Client: The target is a UPF0033 domain-containing protein from Alcaligenaceae, with this sequence: MSDTDRGGTQTPENQSGAEGAPAADMEIDATGLACPLPILRAKKALAQLESGQVLKVLTTDRNAIRDFQAFCRQTGNALVLQKEEGGRGIHYLRRR

The starting nanobody, numbered sequentially rather than by an antibody scheme, is: QLQLVESGGGLVQAGGSLRLSCTASGSAEAAGWFRQGPGKEREFVAVIGLSGGTTYYVDSVKGRFTISRDNAKNTLYLQMNSLKSEDTAVYYCAANENIDRPSFYWGKGTRVTVSS

The two are predicted to dock like this:
């Protein structure tokens, strides 16, 4: 989480979707984690962002697609895009 | 390290209510409930964060179950209303001391049976 802040690029590739993928303001790696840890880590990361900023979350838990849909519905954060690549789920959330 | 003890399980008729408790040996950043029904994998039910307010439920129990905690007693609760036969399961308390770590501590479970 914090180790990506030091000098990496802040311009992730946009990916296609209903709106197209926005640039992420923060990315967290929740691969290898089971429910509810990806959700809890995403919640913690969103608290560090301002309204309107985008969090990109990487997951491997097969339940994560459904979990982030429910999380965003319950909390009011927008689920901008979800996709699956190479056995990983990729979720873009916009801080409310 | 963190030890969790569930209680409150039992037999209840469909439409009834039951309240589960889980007492922890120390504090946790997040705590929650999972369940395992007959012949099924363990599934997430509900979670609550230490700072209060933030709760998240699996869709099948939202509106019927309420998770809460009493930090002074290190105790987690699950109020289960409008119980259905599909809620029959062993319910496990789980806690995570630091959500930046990958693992939960688990209780041994308490059995809930919902009869028609």

Consultant: Everything I say about structures and binding outcomes comes from computational prediction, not from measurement.

Client: What happens with Pro102 to Asp, in the binder's CDR3 loop?

Consultant: That replacement is computed to be unfavorable. The proline only grazes the target's Leu33, Leu37 and Arg41, and with aspartate the binder has no reliable placement, so there are no new contacts to compare. Proline restricts the backbone and may help shape the loop, while a carboxylate may sit poorly beside leucines. The starting design remains the incumbent, the best design so far and the basis for the next variant.

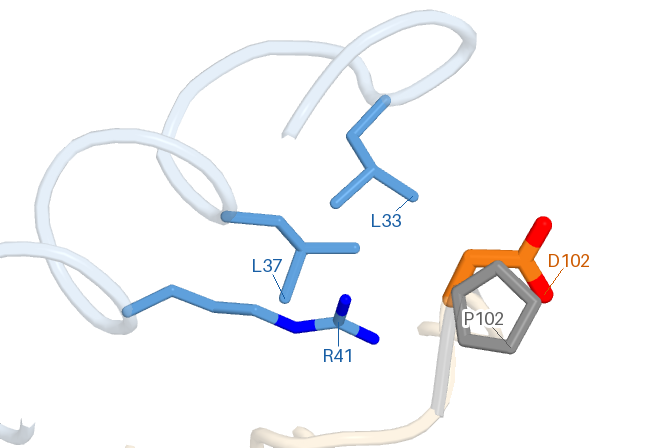
Pro102 to Asp, with the old side chain in gray, the new one in orange, and the target's Leu33, Leu37 and Arg41 in blue. Here and below, any dashes link polar atoms that lie close in one sampled model; the text counts only contacts that most of the models share.

Client: And Tyr56 to Asn, on the binder strand following CDR2?

Consultant: It is computed to be unfavorable. The tyrosine lies against the target's Ile39, Asp67, Ala70, Phe71 and Gln74, all in helices, and hydrogen bonds to both the side chain and backbone of Asp67. The asparagine variant yields no trustworthy complex. Asparagine can form hydrogen bonds too, but it is probably too short and polar to cover the surface that the ring covers.

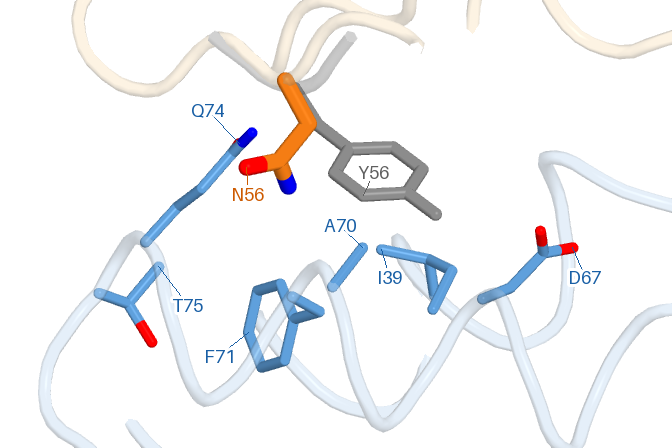
Tyr56 to Asn, with the target's Ile39, Asp67, Ala70, Phe71, Gln74 and Thr75.

Client: How about Tyr56 to Arg?

Consultant: This too is computed to be unfavorable, so tyrosine stays. Arginine is long and could in principle pair with the target's Asp67, but the prediction settles on no dependable arrangement. I infer that a flexible, charged chain is a poor substitute for a ring against the target's Ile39 and Phe71.

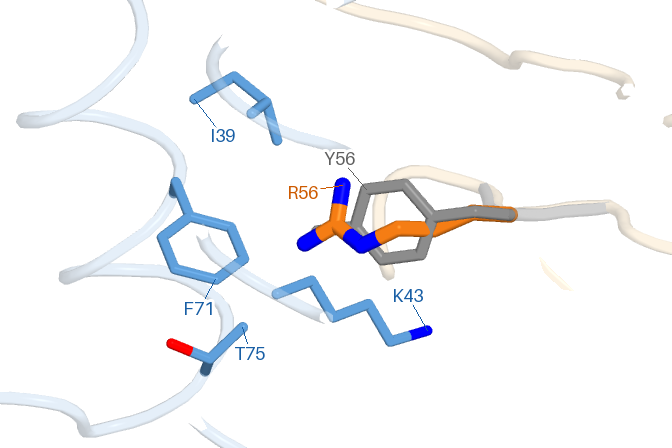
Tyr56 to Arg, with the old binder laid onto the new pose, beside the target's Ile39, Lys43, Phe71 and Thr75.

Client: What does Val47 to Gly do, on the binder strand leading into CDR2?

Consultant: Its effect is computed to be unfavorable. Valine rests on the target's Pro36 and Leu40, a nonpolar patch where a loop meets a helix. Glycine has no side chain to offer that patch, and the binder's position becomes uncertain. An empty space at the interface, or a looser strand, could be responsible.

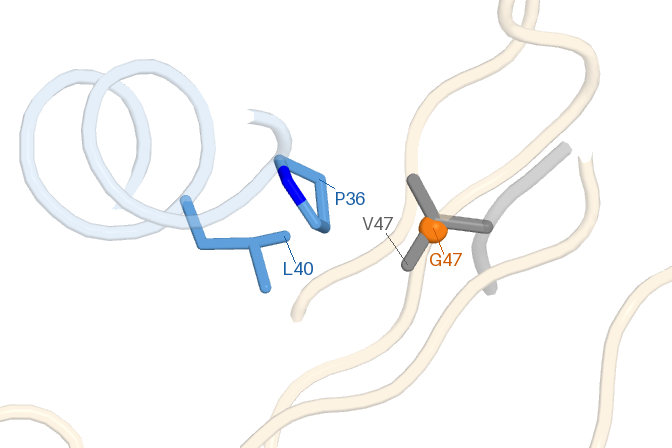
Val47 to Gly, with the target's Pro36 and Leu40.

Client: What about Leu50 to Val, within the binder's CDR2?

Consultant: That is computed to be neutral, and the incumbent stands. Neither leucine nor valine keeps a lasting contact with the target, so shortening this side chain plausibly leaves the interface as it is.

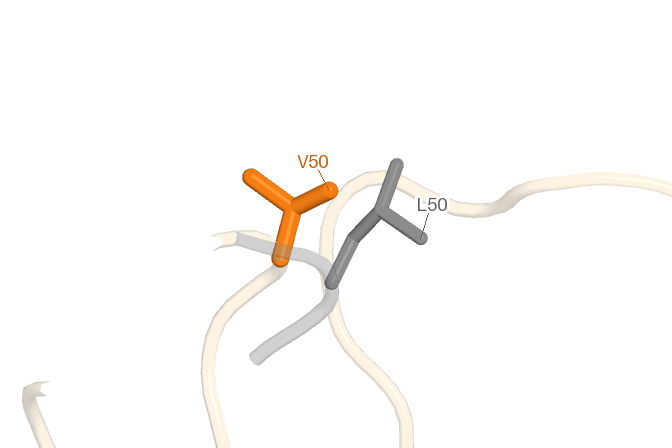
Leu50 to Val, with no target residue close enough to be drawn.

Client: And its neighbor, Gly49 to Leu?

Consultant: This replacement is computed to be strongly favorable, and the variant becomes the incumbent. Glycine makes no consistent contact, whereas leucine reaches the target's Leu40 and Lys43. A hydrocarbon side chain suits both, since lysine has a long nonpolar stem below its charge. The binder's Ala30 loses its contact with the target's Leu40, but the new leucine appears to more than compensate by covering that part of the helix.

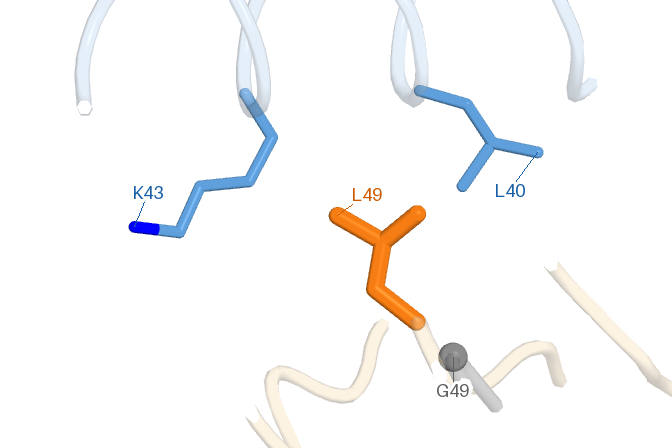
Gly49 to Leu, with the target's Leu40 and Lys43.

Client: How does Phe104 to Trp fare, near the end of the binder's CDR3?

Consultant: It is computed to be favorable and is carried forward alongside Leu49. Both rings lie against the target's Pro36 and Leu37, so the gain involves no new partner. The broader tryptophan ring may cover the same nonpolar patch more fully, and aromatic faces generally pair well with proline.

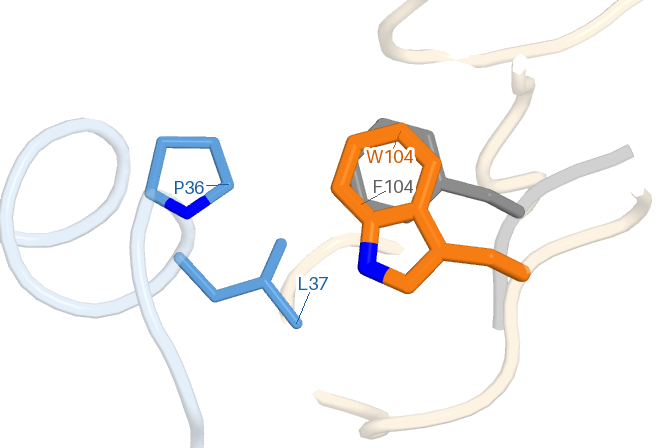
Phe104 to Trp, with the target's Pro36 and Leu37.

Client: What about Asp100 to Trp, in the same loop?

Consultant: The variant is computed to be level with the incumbent, so it is not kept. Aspartate touches the target's Arg41 and forms a salt bridge with it. Tryptophan gives up the charge pair but still lies against that arginine and hydrogen bonds to it through the backbone. Elsewhere, the binder's Ile99 gains a backbone hydrogen bond to Arg41, and its Leu49 reaches the target's Lys44. These gains may simply balance the loss.

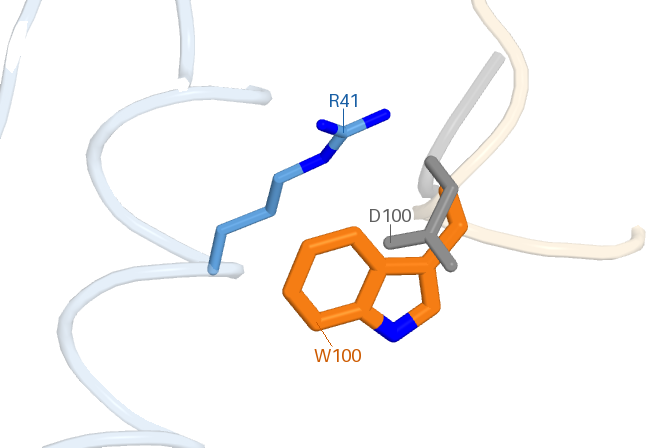
Asp100 to Trp, with the target's Arg41.

Client: Suppose Thr54 to Ser, in the binder's CDR2, comes together with Asp100 to Glu?

Consultant: The pair is computed to be favorable, and both replacements enter the incumbent. Serine touches the target's Lys43 just as threonine does. Glutamate stays against the target's Arg41, though without the salt bridge that aspartate makes. These contacts do not explain the improvement, and because the replacements arrive together, neither can take the credit alone.

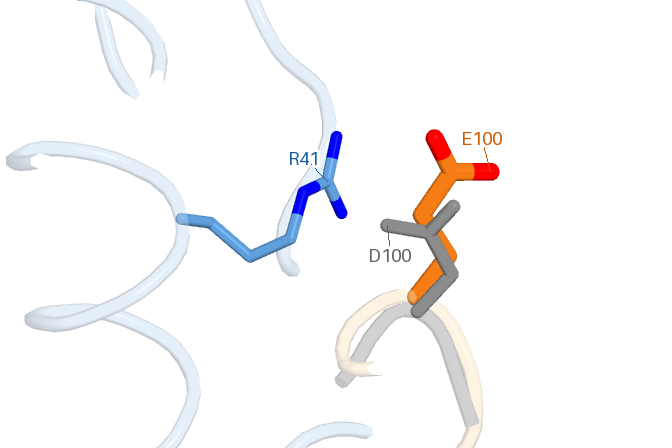
Asp100 to Glu, with the target's Arg41.

Client: What does Tyr56 to Lys do to this binder?

Consultant: It is computed to be strongly unfavorable. In the incumbent, tyrosine meets the target's Ile39, Phe71 and Gln74 and hydrogen bonds to the backbone of Asp67. Lysine retains only Ile39. Nearby, the binder's Tyr57 loses its backbone hydrogen bond to the target's Gln74, and the binder's Asp59 loses its salt bridge with the target's Arg73. A new hydrogen bond from the binder's Lys62 to Gln74 does not offset this. The ring seems to help hold this whole stretch against the target.

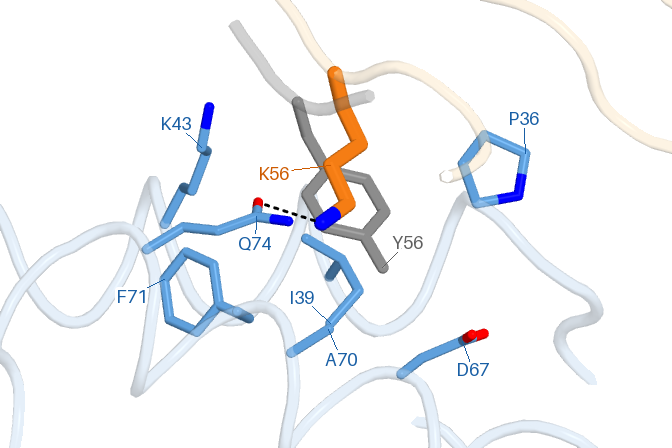
Tyr56 to Lys, with target residues including Ile39, Asp67, Phe71 and Gln74.

Client: And Tyr56 to Trp?

Consultant: That is computed to be neutral, and tyrosine is retained. Tryptophan keeps the target's Ile39 and Phe71, also touches its Cys35, Pro36 and Asp67, and hydrogen bonds to Gln74 in place of the Asp67 backbone. The binder's Ser54 loses contact with the target's Lys43. Set beside asparagine, arginine and lysine, this suggests that an aromatic ring matters more here than a particular hydrogen bond.

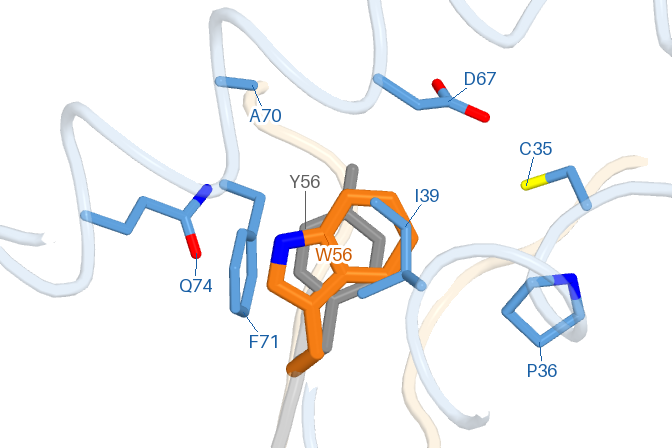
Tyr56 to Trp, with target residues including Cys35, Pro36, Ile39, Asp67, Phe71 and Gln74.

Client: What is the outcome of Val47 to Ile in the binder?

Consultant: The replacement is computed to be strongly unfavorable. Isoleucine touches the target's Pro36 and Leu40, as valine does, so the contacts alone give no explanation. With glycine also unfavorable, my inference is that the space fits valine closely and even one extra carbon crowds it. A chemically conservative replacement can still be costly.

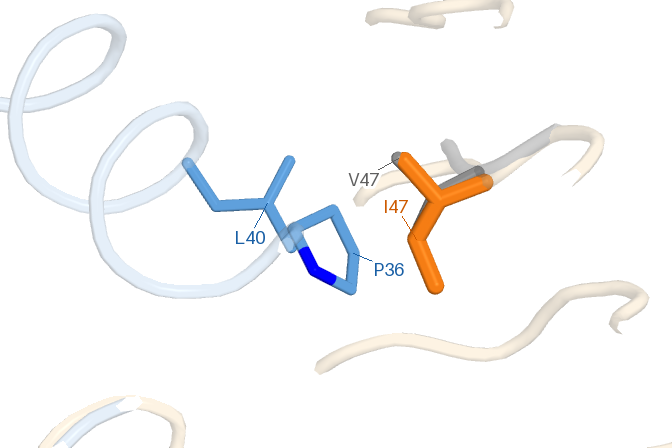
Val47 to Ile, with the target's Pro36 and Leu40.

Client: How about Ser54 to Asp with Tyr56 to His?

Consultant: Together they are computed to make little difference, and the incumbent is unchanged. Aspartate touches the target's Lys43 as serine does, with no salt bridge despite the opposite charges. Histidine keeps the target's Ile39 and Phe71 and hydrogen bonds to Gln74 instead of the Asp67 backbone. That fits a preference for a ring at binder position 56, although one replacement could be masking the other's effect.

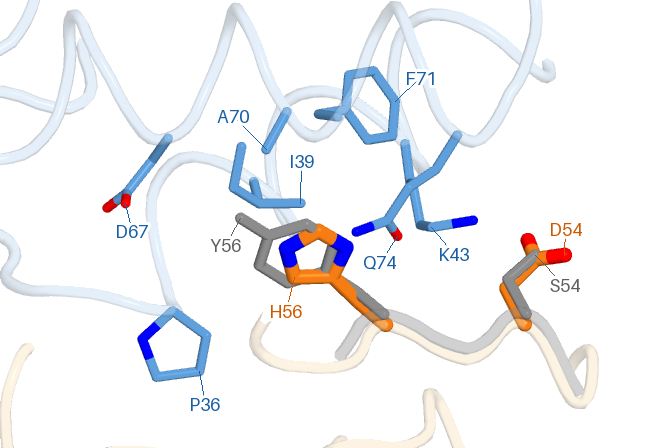
Ser54 to Asp and Tyr56 to His, with target residues including Ile39, Lys43, Asp67, Phe71 and Gln74.

Client: And Glu100 to Gln, back in the binder's CDR3?

Consultant: This is computed to be neutral, so glutamate stays. Both side chains rest against the target's Arg41. Glutamine has nearly the same shape without the charge, which suggests, as the tryptophan variant does, that this position needs no acid even beside an arginine.

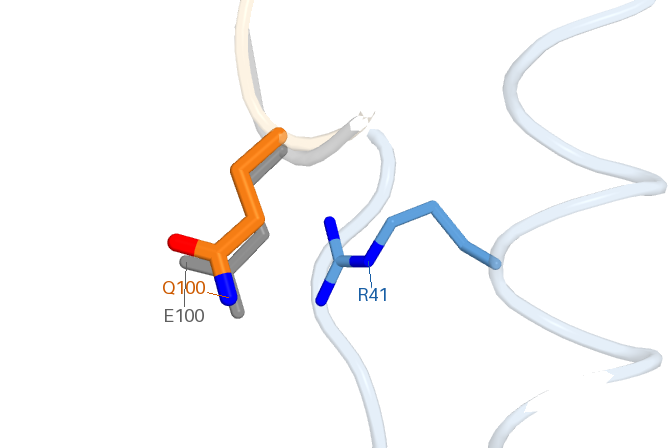
Glu100 to Gln, with the target's Arg41.

Client: What happens when the binder takes Arg101 to Tyr and Pro102 to Asp together?

Consultant: The combination is computed to be unfavorable. Tyrosine, like arginine, only brushes the target's Leu33 and Leu37. Proline rests on Leu33 in the incumbent, while aspartate meets Leu37 instead. Pro102 to Asp is also unfavorable alone in the starting design, which makes it the likelier cause, but the tyrosine's own effect is unresolved.

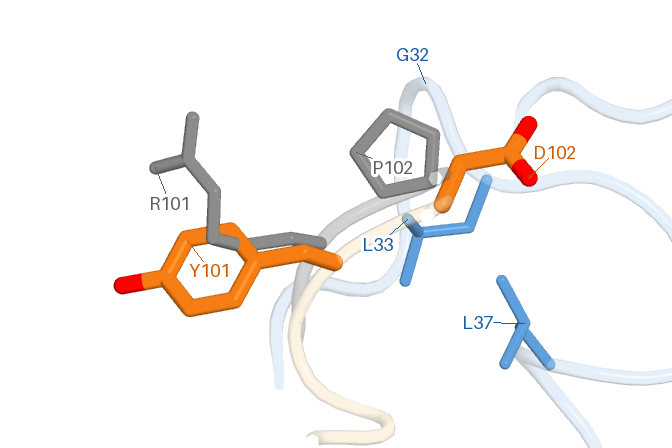
Arg101 to Tyr and Pro102 to Asp, with the target's Gly32, Leu33 and Leu37.

Client: And Ile99 to Tyr with Trp104 to Pro, in that same loop?

Consultant: That variant is computed to be strongly unfavorable. In the incumbent, isoleucine nestles among the target's Leu37, Leu40 and Arg41, and tryptophan covers its Pro36 and Leu37. With both replaced, no reliable complex emerges. Tyrosine may be too bulky, and proline removes a broad aromatic surface while constraining the backbone, but their effects cannot be separated.

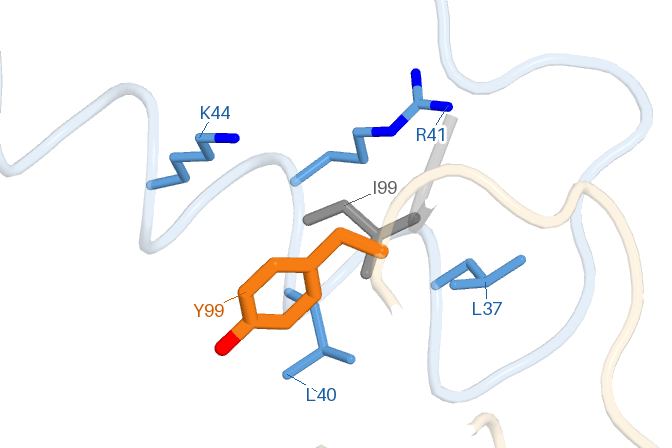
Ile99 to Tyr, with the target's Leu37, Leu40, Arg41 and Lys44.

Client: Which design is best overall?

Consultant: It is the incumbent carrying Gly49 to Leu, Thr54 to Ser, Asp100 to Glu and Phe104 to Trp. It is computed to be far more favorable than the start, and its interface is predicted with confidence. Its sequence is: QLQLVESGGGLVQAGGSLRLSCTASGSAEAAGWFRQGPGKEREFVAVILLSGGSTYYVDSVKGRFTISRDNAKNTLYLQMNSLKSEDTAVYYCAANENIERPSWYWGKGTRVTVSS

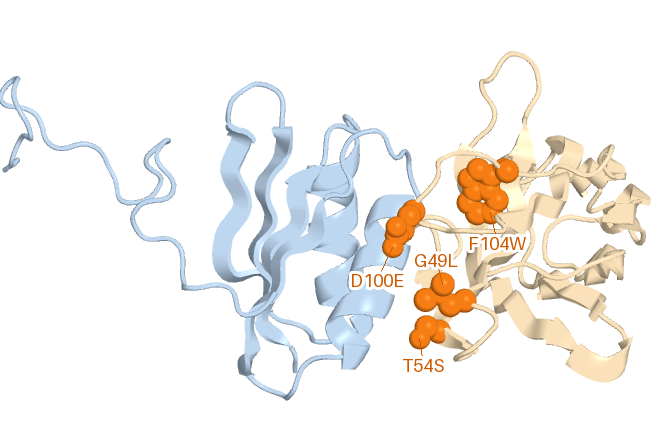
The whole final complex, with the target in pale blue, the binder in pale orange, and the side chains that differ from the start as orange spheres.

Client: So what does this target want from a binder?

Consultant: The predictions favor closely fitted nonpolar cover over the target's Pro36, Leu37 and Leu40. On the binder, that means valine at 47, leucine rather than glycine at 49, and tryptophan over phenylalanine at 104, with Phe34, Phe44 and Ile99 also lining the patch. They favor an aromatic ring at binder position 56, against the target's Ile39 and Phe71: tyrosine or tryptophan, and possibly histidine. Beside it, the binder's Tyr57 backbone bonds to the target's Gln74, and its Asp59 pairs with the target's Arg73.

Serine at binder position 54 and glutamate at 100 are favored as a pair, though 100 tolerates uncharged side chains. The predictions argue against glycine or isoleucine at 47, against asparagine, arginine or lysine at 56, against exchanging Pro102 for aspartate, and against combining tyrosine at 99 with proline at 104.